# Nanobody replacements against an Actinomadura Roadblock/LC7 domain-containing protein

Target sequence: MTEHDTVELIHLADDLGNGVVLRITGQDARSLEGTIEVASYFVSGSINTRVDREDLAAWEKVLDSLAQDDGGAAWREDQRATEIHLDLDDDRVHVAVVDRHSFLVTVELTIEVAEDWLEDHRERLTATRALLPE

Starting nanobody sequence: EVQLVESGGGLVQAGGSLRLFCAASGFTVKDYLMAWLRQAPGKRREWVALIYKKGSTSYAKSVKDRFTISRDNAKNTVSLQMNSLKPEDTAIYFCAKVDTVGGAADASWGQGTQVTVSS

Computed backbone of the complex, before any changes:
Amino acid sequence: MTEHDTVELIHLADDLGNGVVLRITGQDARSLEGTIEVASYFVSGSINTRVDREDLAAWEKVLDSLAQDDGGAAWREDQRATEIHLDLDDDRVHVAVVDRHSFLVTVELTIEVAEDWLEDHRERLTATRALLPE
Amino acid sequence: EVQLVESGGGLVQAGGSLRLFCAASGFTVKDYLMAWLRQAPGKRREWVALIYKKGSTSYAKSVKDRFTISRDNAKNTVSLQMNSLKPEDTAIYFCAKVDTVGGAADASWGQGTQVTVSS
């Protein structure tokens, strides 16, 4: 369970047990299959998702926006996919995982992040891009 | 300028082991996402193992628990220990420096080293 044997596009987790993880679980002809997993001491759950090249480009823009101290950014907003909204406040990220189509649920967490969390996620993005089918 | 030279390939019987080496020059391996890829005849190139800047690793499901990627920062090398080899592991193995250019993955890799696993 604790081994890093698959690629995770998103790995936000702190020592309090709060976390949001997008794990790549497979691929088909044009996209990657994955899960978005939410965990806290209080609540846990997951939802299936697909990630294509355009989704990865959008995620890069989210990371760029947060690096420029824009305060907040949304991934795949107004799309037919699970959305992730991020609002960076110092060393904390307020995360909302939004499902408008399957279960009609929004989960919000506050997660403490390491100083290098943005650089870490850029590396995860590069690794995920390398898995995309051609 | 950037150069990657793979070595350590060869012919081995199923169940055997090999260790591949990748010597890098023109950049420092610890500053980049490094990977091993492979390509079997008639198939597309596939990722086998990744090692992140921080030292954590990821593996393709087909090689999990049999292959181990590691890095020697002092020698500026990356290695792939391959155990319990199977005929389907037969491929040319490439060491790669992975980056992003223009919103897509861009990998610089060497000429590769042939691994052949016989039954």
């Amino acid at each position: 369970m604790t081994e890093h044997d698959t690629v995770e596009l998103i790995h936000l987790a702190d020592d309090l047990g709060n976390g949001v993880v997008l794990r790549i679980t497979g691929q088909d002809a044009r996209s990657l299959e994955g899960t978005i997993e939410v965990a806290s001491y209080f609540v846990s759950g997951s939802i299936n998702t697909r990630v294509d090249r355009e989704d990865l480009a959008a995620w890069e823009k989210v990371l760029d926006s947060l690096a420029q101290d824009d305060g907040g950014a949304a991934w795949r907003e107004d799309q037919r996919a699970t959305e992730i909204h991020l609002d960076l406040d110092d060393d904390r990220v307020h995360v909302a995982v939004v499902d408008r189509h399957s279960f009609l649920v929004t989960v919000e967490l506050t997660i403490e992040v390491a100083e290098d969390w943005l650089e870490d996620h850029r590396e995860r993005l590069t690794a995920t891009r390398a898995l995309l089918p051609e | 300028e950037v150069q990657l030279v793979e070595s350590g390939g060869g012919l081995v019987q199923a169940g055997g082991s090999l260790r591949l080496f990748c010597a890098a020059s023109g950049f420092t391996v610890k500053d980049y996402l490094m990977a091993w890829l492979r390509q079997a005849p008639g198939k597309r190139r596939e990722w086998v193992a990744l090692i992140y800047k921080k030292g954590s690793t990821s593996y393709a499901k087909s090689v999990k628990d049999r292959f181990t990627i590691s890095r020697d920062n002092a020698k500026n090398t990356v290695s792939l220990q391959m155990n319990s080899l199977k005929p389907e592991d037969t491929a040319i193995y490439f060491c790669a420096k992975v980056d992003t250019v223009g919103g897509a993955a861009d990998a610089s890799w060497g000429q590769g080293t042939q691994v052949t696993v016989s039954s």

The site on this Roadblock/LC7 domain-containing protein centres on a helical stretch bearing E123, T126, A127, R129, A130 and L131, together with a loop near the target's N terminus. The nanobody meets it with its three binding loops (CDRs) and part of its framework. Numbering runs sequentially along each chain and follows no antibody scheme. Every structure here is computed, and every binding outcome is inferred from those structures rather than measured.

## L33K

What happens when L33K puts a lysine in CDR1?

Prediction: Predicted affinity falls sharply. Binder L33 rests against target T126 and A127, whereas the lysine candidate has no reliable bound arrangement. These small, uncharged target residues probably suit a hydrocarbon neighbour and offer little compensation for burying a charge.

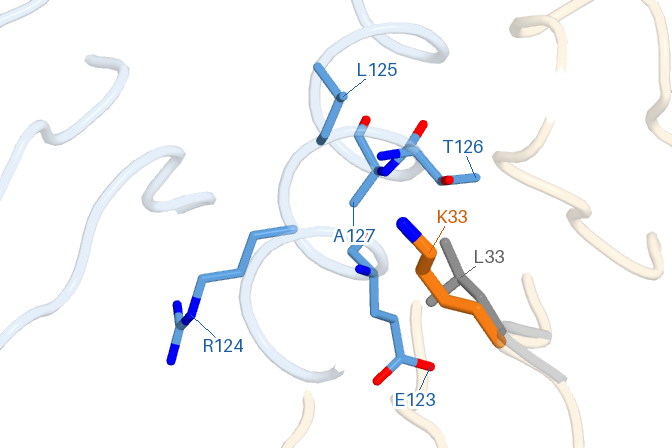
L33K overlaid on the earlier pose, with the old side chain gray, the new one orange and target residues, including T126 and A127, blue. Dashes in these pictures mark polar contacts in a single prediction; some don't hold up in repeat predictions, and the text doesn't count them.

## A105Q

How does the candidate with A105Q in CDR3 fare?

Prediction: The replacement is predicted to weaken binding greatly. Binder A105 tucks its methyl group against target R129 and A130. The glutamine candidate cannot be placed with confidence, which suggests that a longer, polar side chain fits poorly so close to the helix.

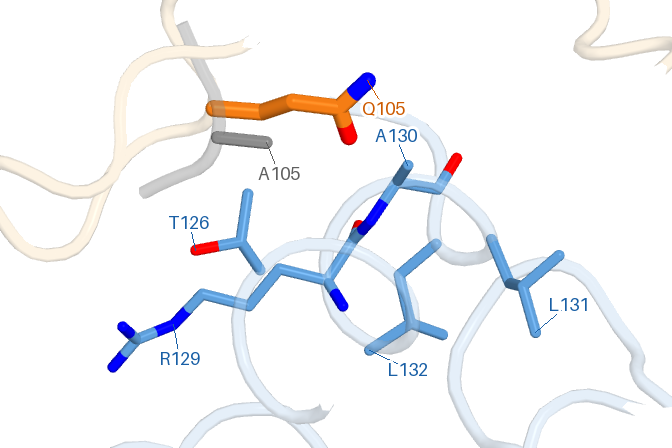
A105Q beside target T126, R129, A130 and L131.

## A105Y

What does an aromatic ring do at the same position, in A105Y?

Prediction: Predicted affinity falls, though less than with glutamine. The alanine's fit against target R129 and A130 again gives way to an uncertain pose. Both results point to a preference for a small residue, but tyrosine is larger than glutamine, so size alone cannot explain their order.

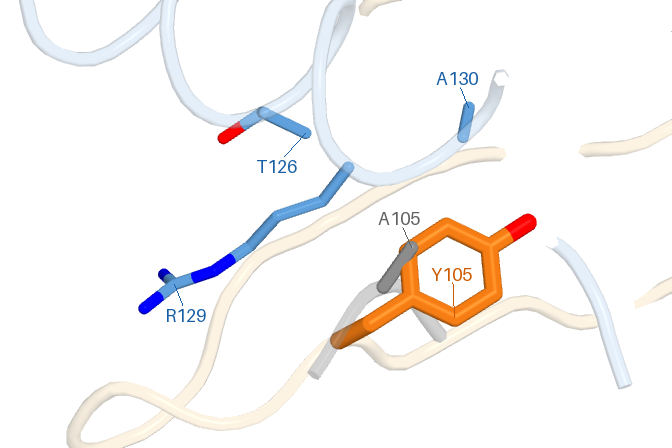
A105Y with target T126, R129 and A130.

## L33E

How does L33E, with its negative charge, compare with the starting design?

Prediction: Modelled binding is much weaker. The leucine's contact with target T126 and A127 has no dependable counterpart in this candidate. Since either charge does badly, the likely problem is the loss of nonpolar packing.

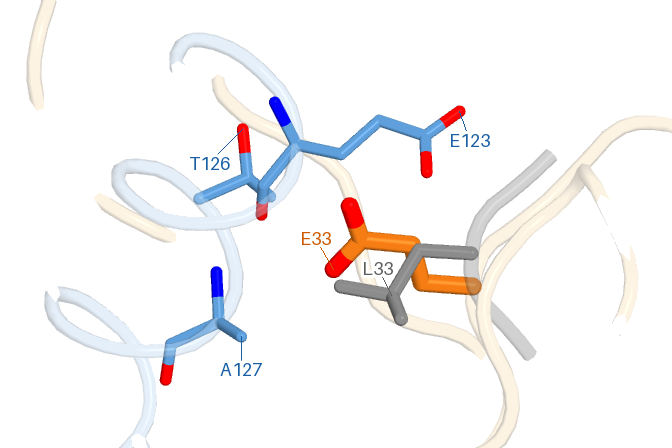
L33E near target E123, T126 and A127.

## S58R

What follows from S58R in CDR2?

Prediction: Predicted affinity drops steeply. Binder S58 forms a hydrogen bond with the backbone of target T6, while the arginine candidate's placement is unresolved. A serine hydroxyl can meet a backbone at close range, a geometry that a long, charged side chain may be unable to reproduce.

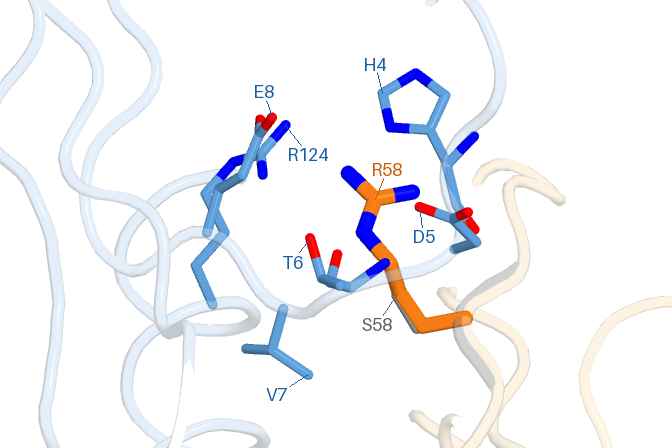
S58R superimposed on the earlier pose, with target H4 through E8 and R124.

## L33K and A104E

What is the effect of pairing L33K with A104E in CDR3?

Prediction: The pair is predicted to weaken binding severely. Beforehand, binder L33 lies against target T126 and A127, and A104 only grazes target R53 and R129. Afterwards, no trustworthy pose emerges. L33K is very damaging alone, so this candidate says little about A104E.

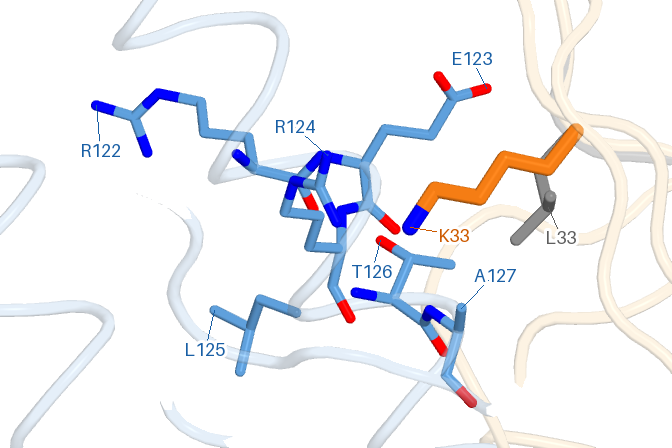
L33K from the paired candidate, laid over the earlier pose beside target R122 through A127.

## T100E

How does the design respond to T100E in CDR3?

Prediction: Predicted affinity falls. Binder T100 hydrogen-bonds to target T126 and leans against R129. Glutamate could in principle pair with that arginine, but the complex is too uncertain to support such a contact. Threonine's shorter reach and its ability to donate a hydrogen bond may suit this spot better.

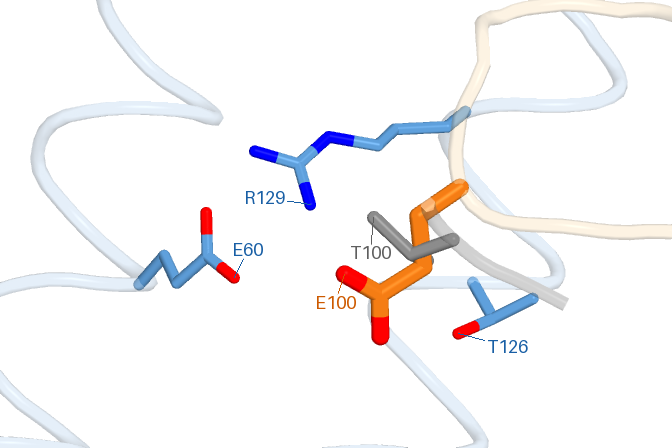
T100E among target E60, T126 and R129.

## S56H

What changes when S56H places a histidine in CDR2?

Prediction: Predicted affinity rises, making this the best design so far, and S56H is carried forward. Like the serine, the histidine only brushes target H4. Elsewhere, binder D65 no longer sits close to the similarly charged target E3. Relief of that repulsion may help, although the contacts at position 56 itself do not explain the gain.

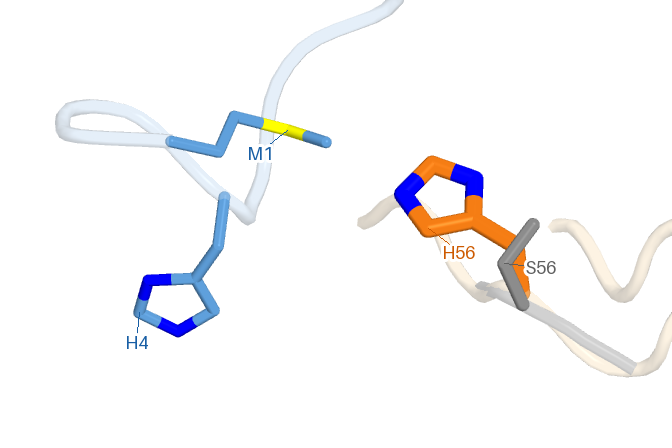
S56H next to target M1 and H4.

## L33V and Y59K

With H56 in place, what do L33V and Y59K do together?

Prediction: They bring a large fall in predicted affinity. In the best design so far, binder L33 contacts target E123, T126 and A127, while Y59 lies against target D5 and shares a backbone-to-backbone hydrogen bond with it. The new contacts cannot be assigned reliably. Valine may be too short, or lysine may lack the ring's packing surface, but the two effects are not separated.

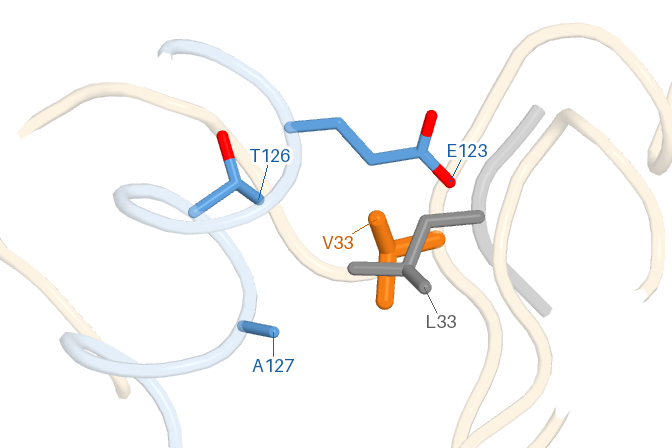
L33V facing target E123, T126 and A127.

## A105Q with H56 present

How does A105Q behave in the design that carries H56?

Prediction: Once more, it is predicted to weaken binding greatly. Alanine's close fit against target R129 and A130 is replaced by no credible alternative. The histidine in CDR2 evidently does not make this CDR3 position tolerate glutamine.

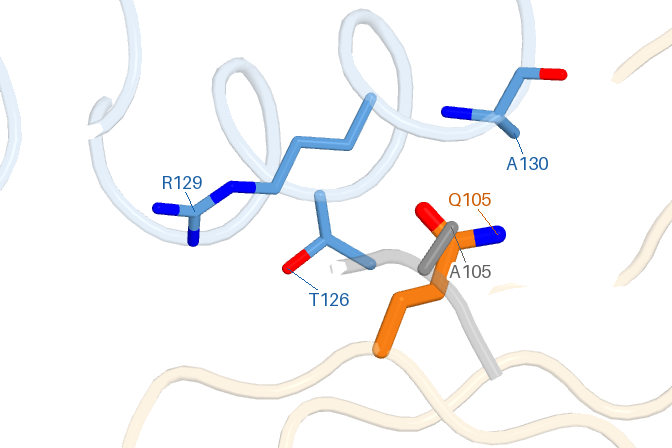
A105Q alongside target T126, R129 and A130.

## K53M and G103T

What comes of combining K53M in CDR2 with G103T in CDR3?

Prediction: Expected affinity falls a long way. Binder K53 contacts target E123 and hydrogen-bonds to it through its backbone, while the backbone of G103 bonds to target R129. The candidate's pose is doubtful. Methionine removes a positive charge beside an acidic residue, and threonine restricts backbone shape, so either could be responsible.

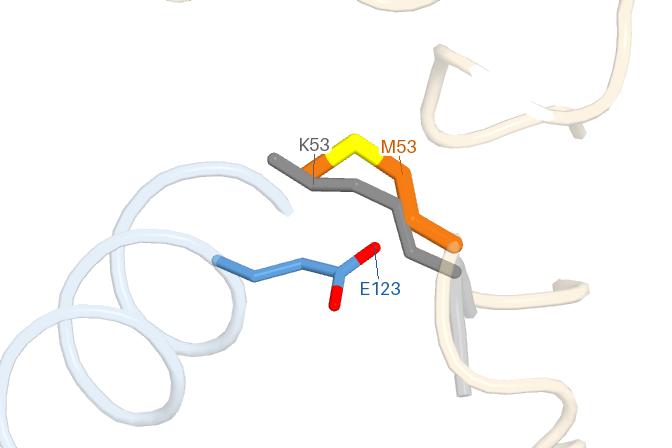
K53M beside target E123.

## G103W

What does the single replacement G103W do?

Prediction: Binding is predicted to become far weaker. Binder G103 makes its backbone hydrogen bond to target R129, but with tryptophan the nanobody has no well-defined position on the target. The loop may need glycine's flexibility, or its lack of a side chain, to approach the arginine.

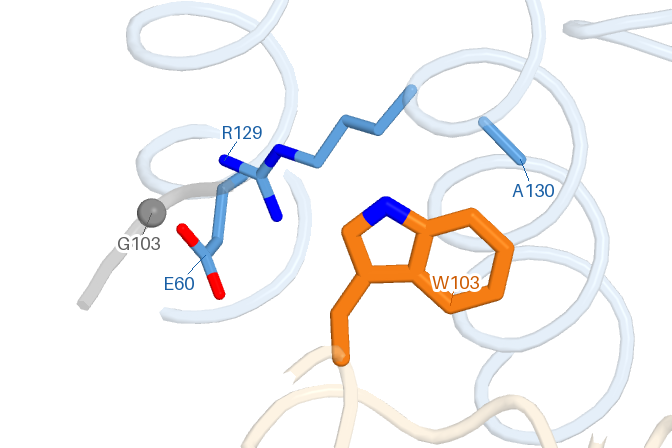
G103W mapped onto the earlier pose, with target E60, R129 and A130.

## S58V and T100E

How does a candidate carrying both S58V and T100E rank?

Prediction: Its predicted affinity falls sharply. Binder S58 bonds to the backbone of target T6 and touches V7, while T100 bonds to target T126 and touches R129. Both hydroxyl groups are removed, and no convincing complex remains. T100E is unfavourable alone in the starting design, and valine, whose side chain cannot hydrogen-bond, may add to the cost.

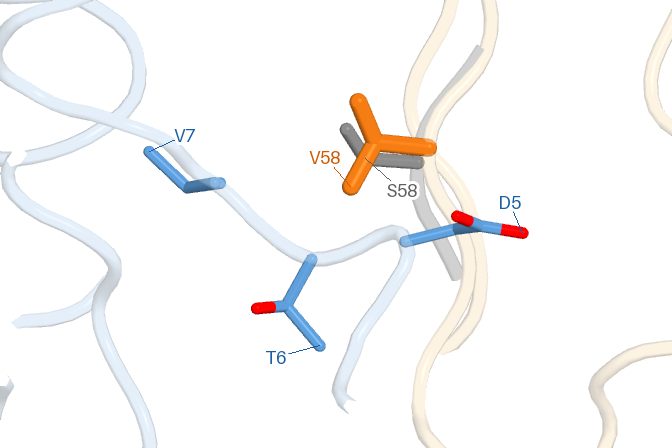
S58V against target D5, T6 and V7.

## Y52F and A104W

What happens with Y52F in CDR2 and A104W in CDR3?

Prediction: Together they are predicted to weaken binding substantially. Binder Y52 sits against target E123 and A127, and A104 skims target R53 and R129. Neither new residue can be positioned with assurance. Phenylalanine keeps the ring but drops the hydroxyl, while tryptophan adds considerable bulk, and this candidate cannot show which matters more.

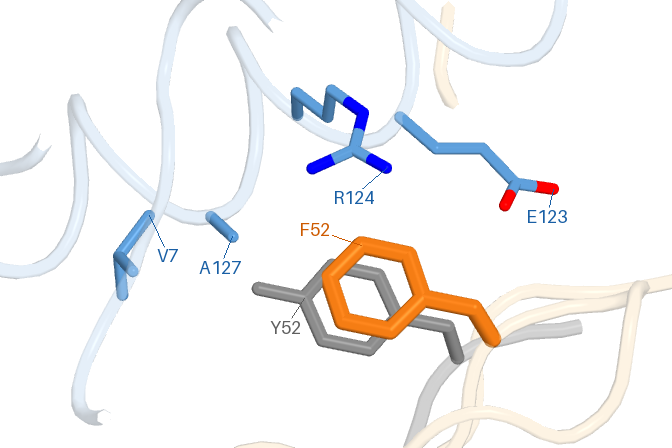
Y52F with target V7, E123, R124 and A127.

## A104E

What does A104E do as the only replacement in the best design so far?

Prediction: It is predicted to strengthen binding, and it is carried forward with S56H. Where alanine hardly reaches target R53 and R129, glutamate lies against target R53 and forms a salt bridge with it. Its added length and complementary charge plausibly explain the gain, which also points to L33K as the liability in the earlier pairing.

Elsewhere, binder Y59 and K64 gain contact with target H4. Binder S58 loses its hydrogen bond to target T6, and K64 loses its packing against target D5.

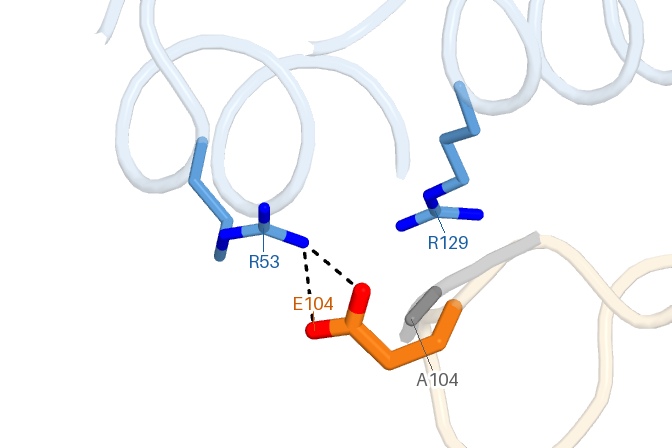
A104E near target R53 and R129.

## Y32N and D99E

What is the result of adding Y32N in CDR1 and D99E in CDR3?

Prediction: Predicted affinity rises, and both replacements join the best design so far. Before and after, binder position 32 makes only glancing contact with target E123, as does position 99 with target T126. Neighbouring binder T100, however, gains a hydrogen bond to target R129. A small adjustment of the loops may be responsible, but neither replacement can be credited alone.

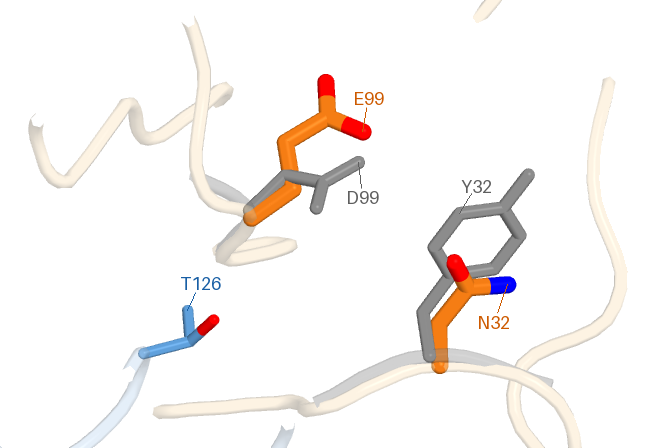
Y32N and D99E, shown with target T126.

## Y52R and G103E

How do the charged replacements Y52R and G103E affect this design?

Prediction: Computed affinity falls steeply. Binder Y52 covers target E123 and A127, and the G103 backbone bonds to target R129. Although each new charge is opposite to a nearby target charge, no reliable binding arrangement results. Losing the aromatic surface, the glycine's freedom or both may outweigh any attraction.

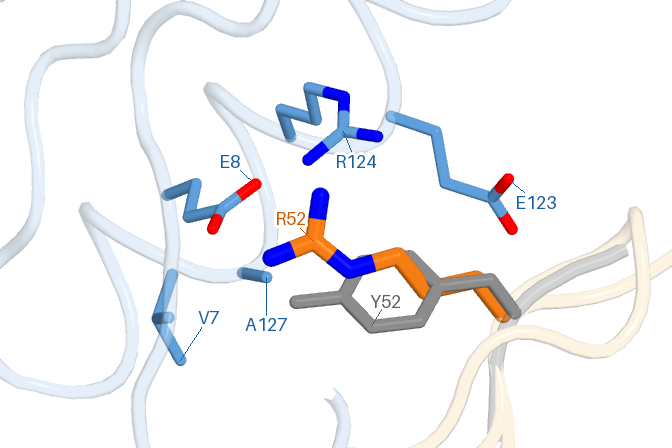
Y52R placed on the earlier pose, with target V7, E8, E123, R124 and A127.

## The design with Y32N, S56H, D99E and A104E

The best design overall has this sequence: EVQLVESGGGLVQAGGSLRLFCAASGFTVKDNLMAWLRQAPGKRREWVALIYKKGHTSYAKSVKDRFTISRDNAKNTVSLQMNSLKPEDTAIYFCAKVETVGGEADASWGQGTQVTVSS

It is predicted to bind far more strongly than the start, and its modelled interface carries moderate confidence. In this complex, the hydrogen bond from binder S58 to target T6 and the packing of binder K64 against target D5 are present again.

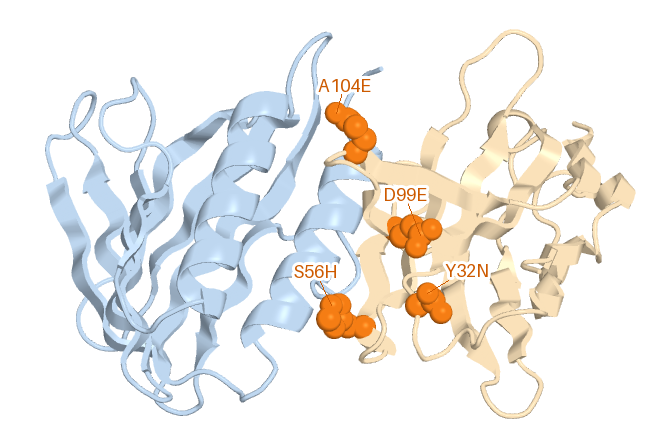
The whole final complex, with the target pale blue, the binder pale orange and the side chains of Y32N, S56H, D99E and A104E as orange spheres.

## What this target wants from a binder

Along the target's helical face, the predictions favour nonpolar and aromatic packing. Binder L33, L50 and Y52 gather around target A127, W47 meets target V7 and L131, and the small A105 fits against target R129 and A130. They also favour compact hydrogen-bonding residues: serine at binder position 58 for the target T6 backbone, threonine at 100 for target T126 and R129, and glycine at 103 for a backbone bond to R129.

Charge appears useful where it reaches a partner without displacing that packing. Binder E104 pairs with target R53, while binder K53, K54 and K64 pair with target E119, D116 and D5, respectively. Binder H56 and the combination of N32 and E99 are also favoured, perhaps indirectly.

The predictions argue against a charge at binder position 33, arginine at 58, glutamate at 100, and bulky side chains at 103 or 105. They favour keeping the close contacts intact and varying residues that lie at the fringe of the interface.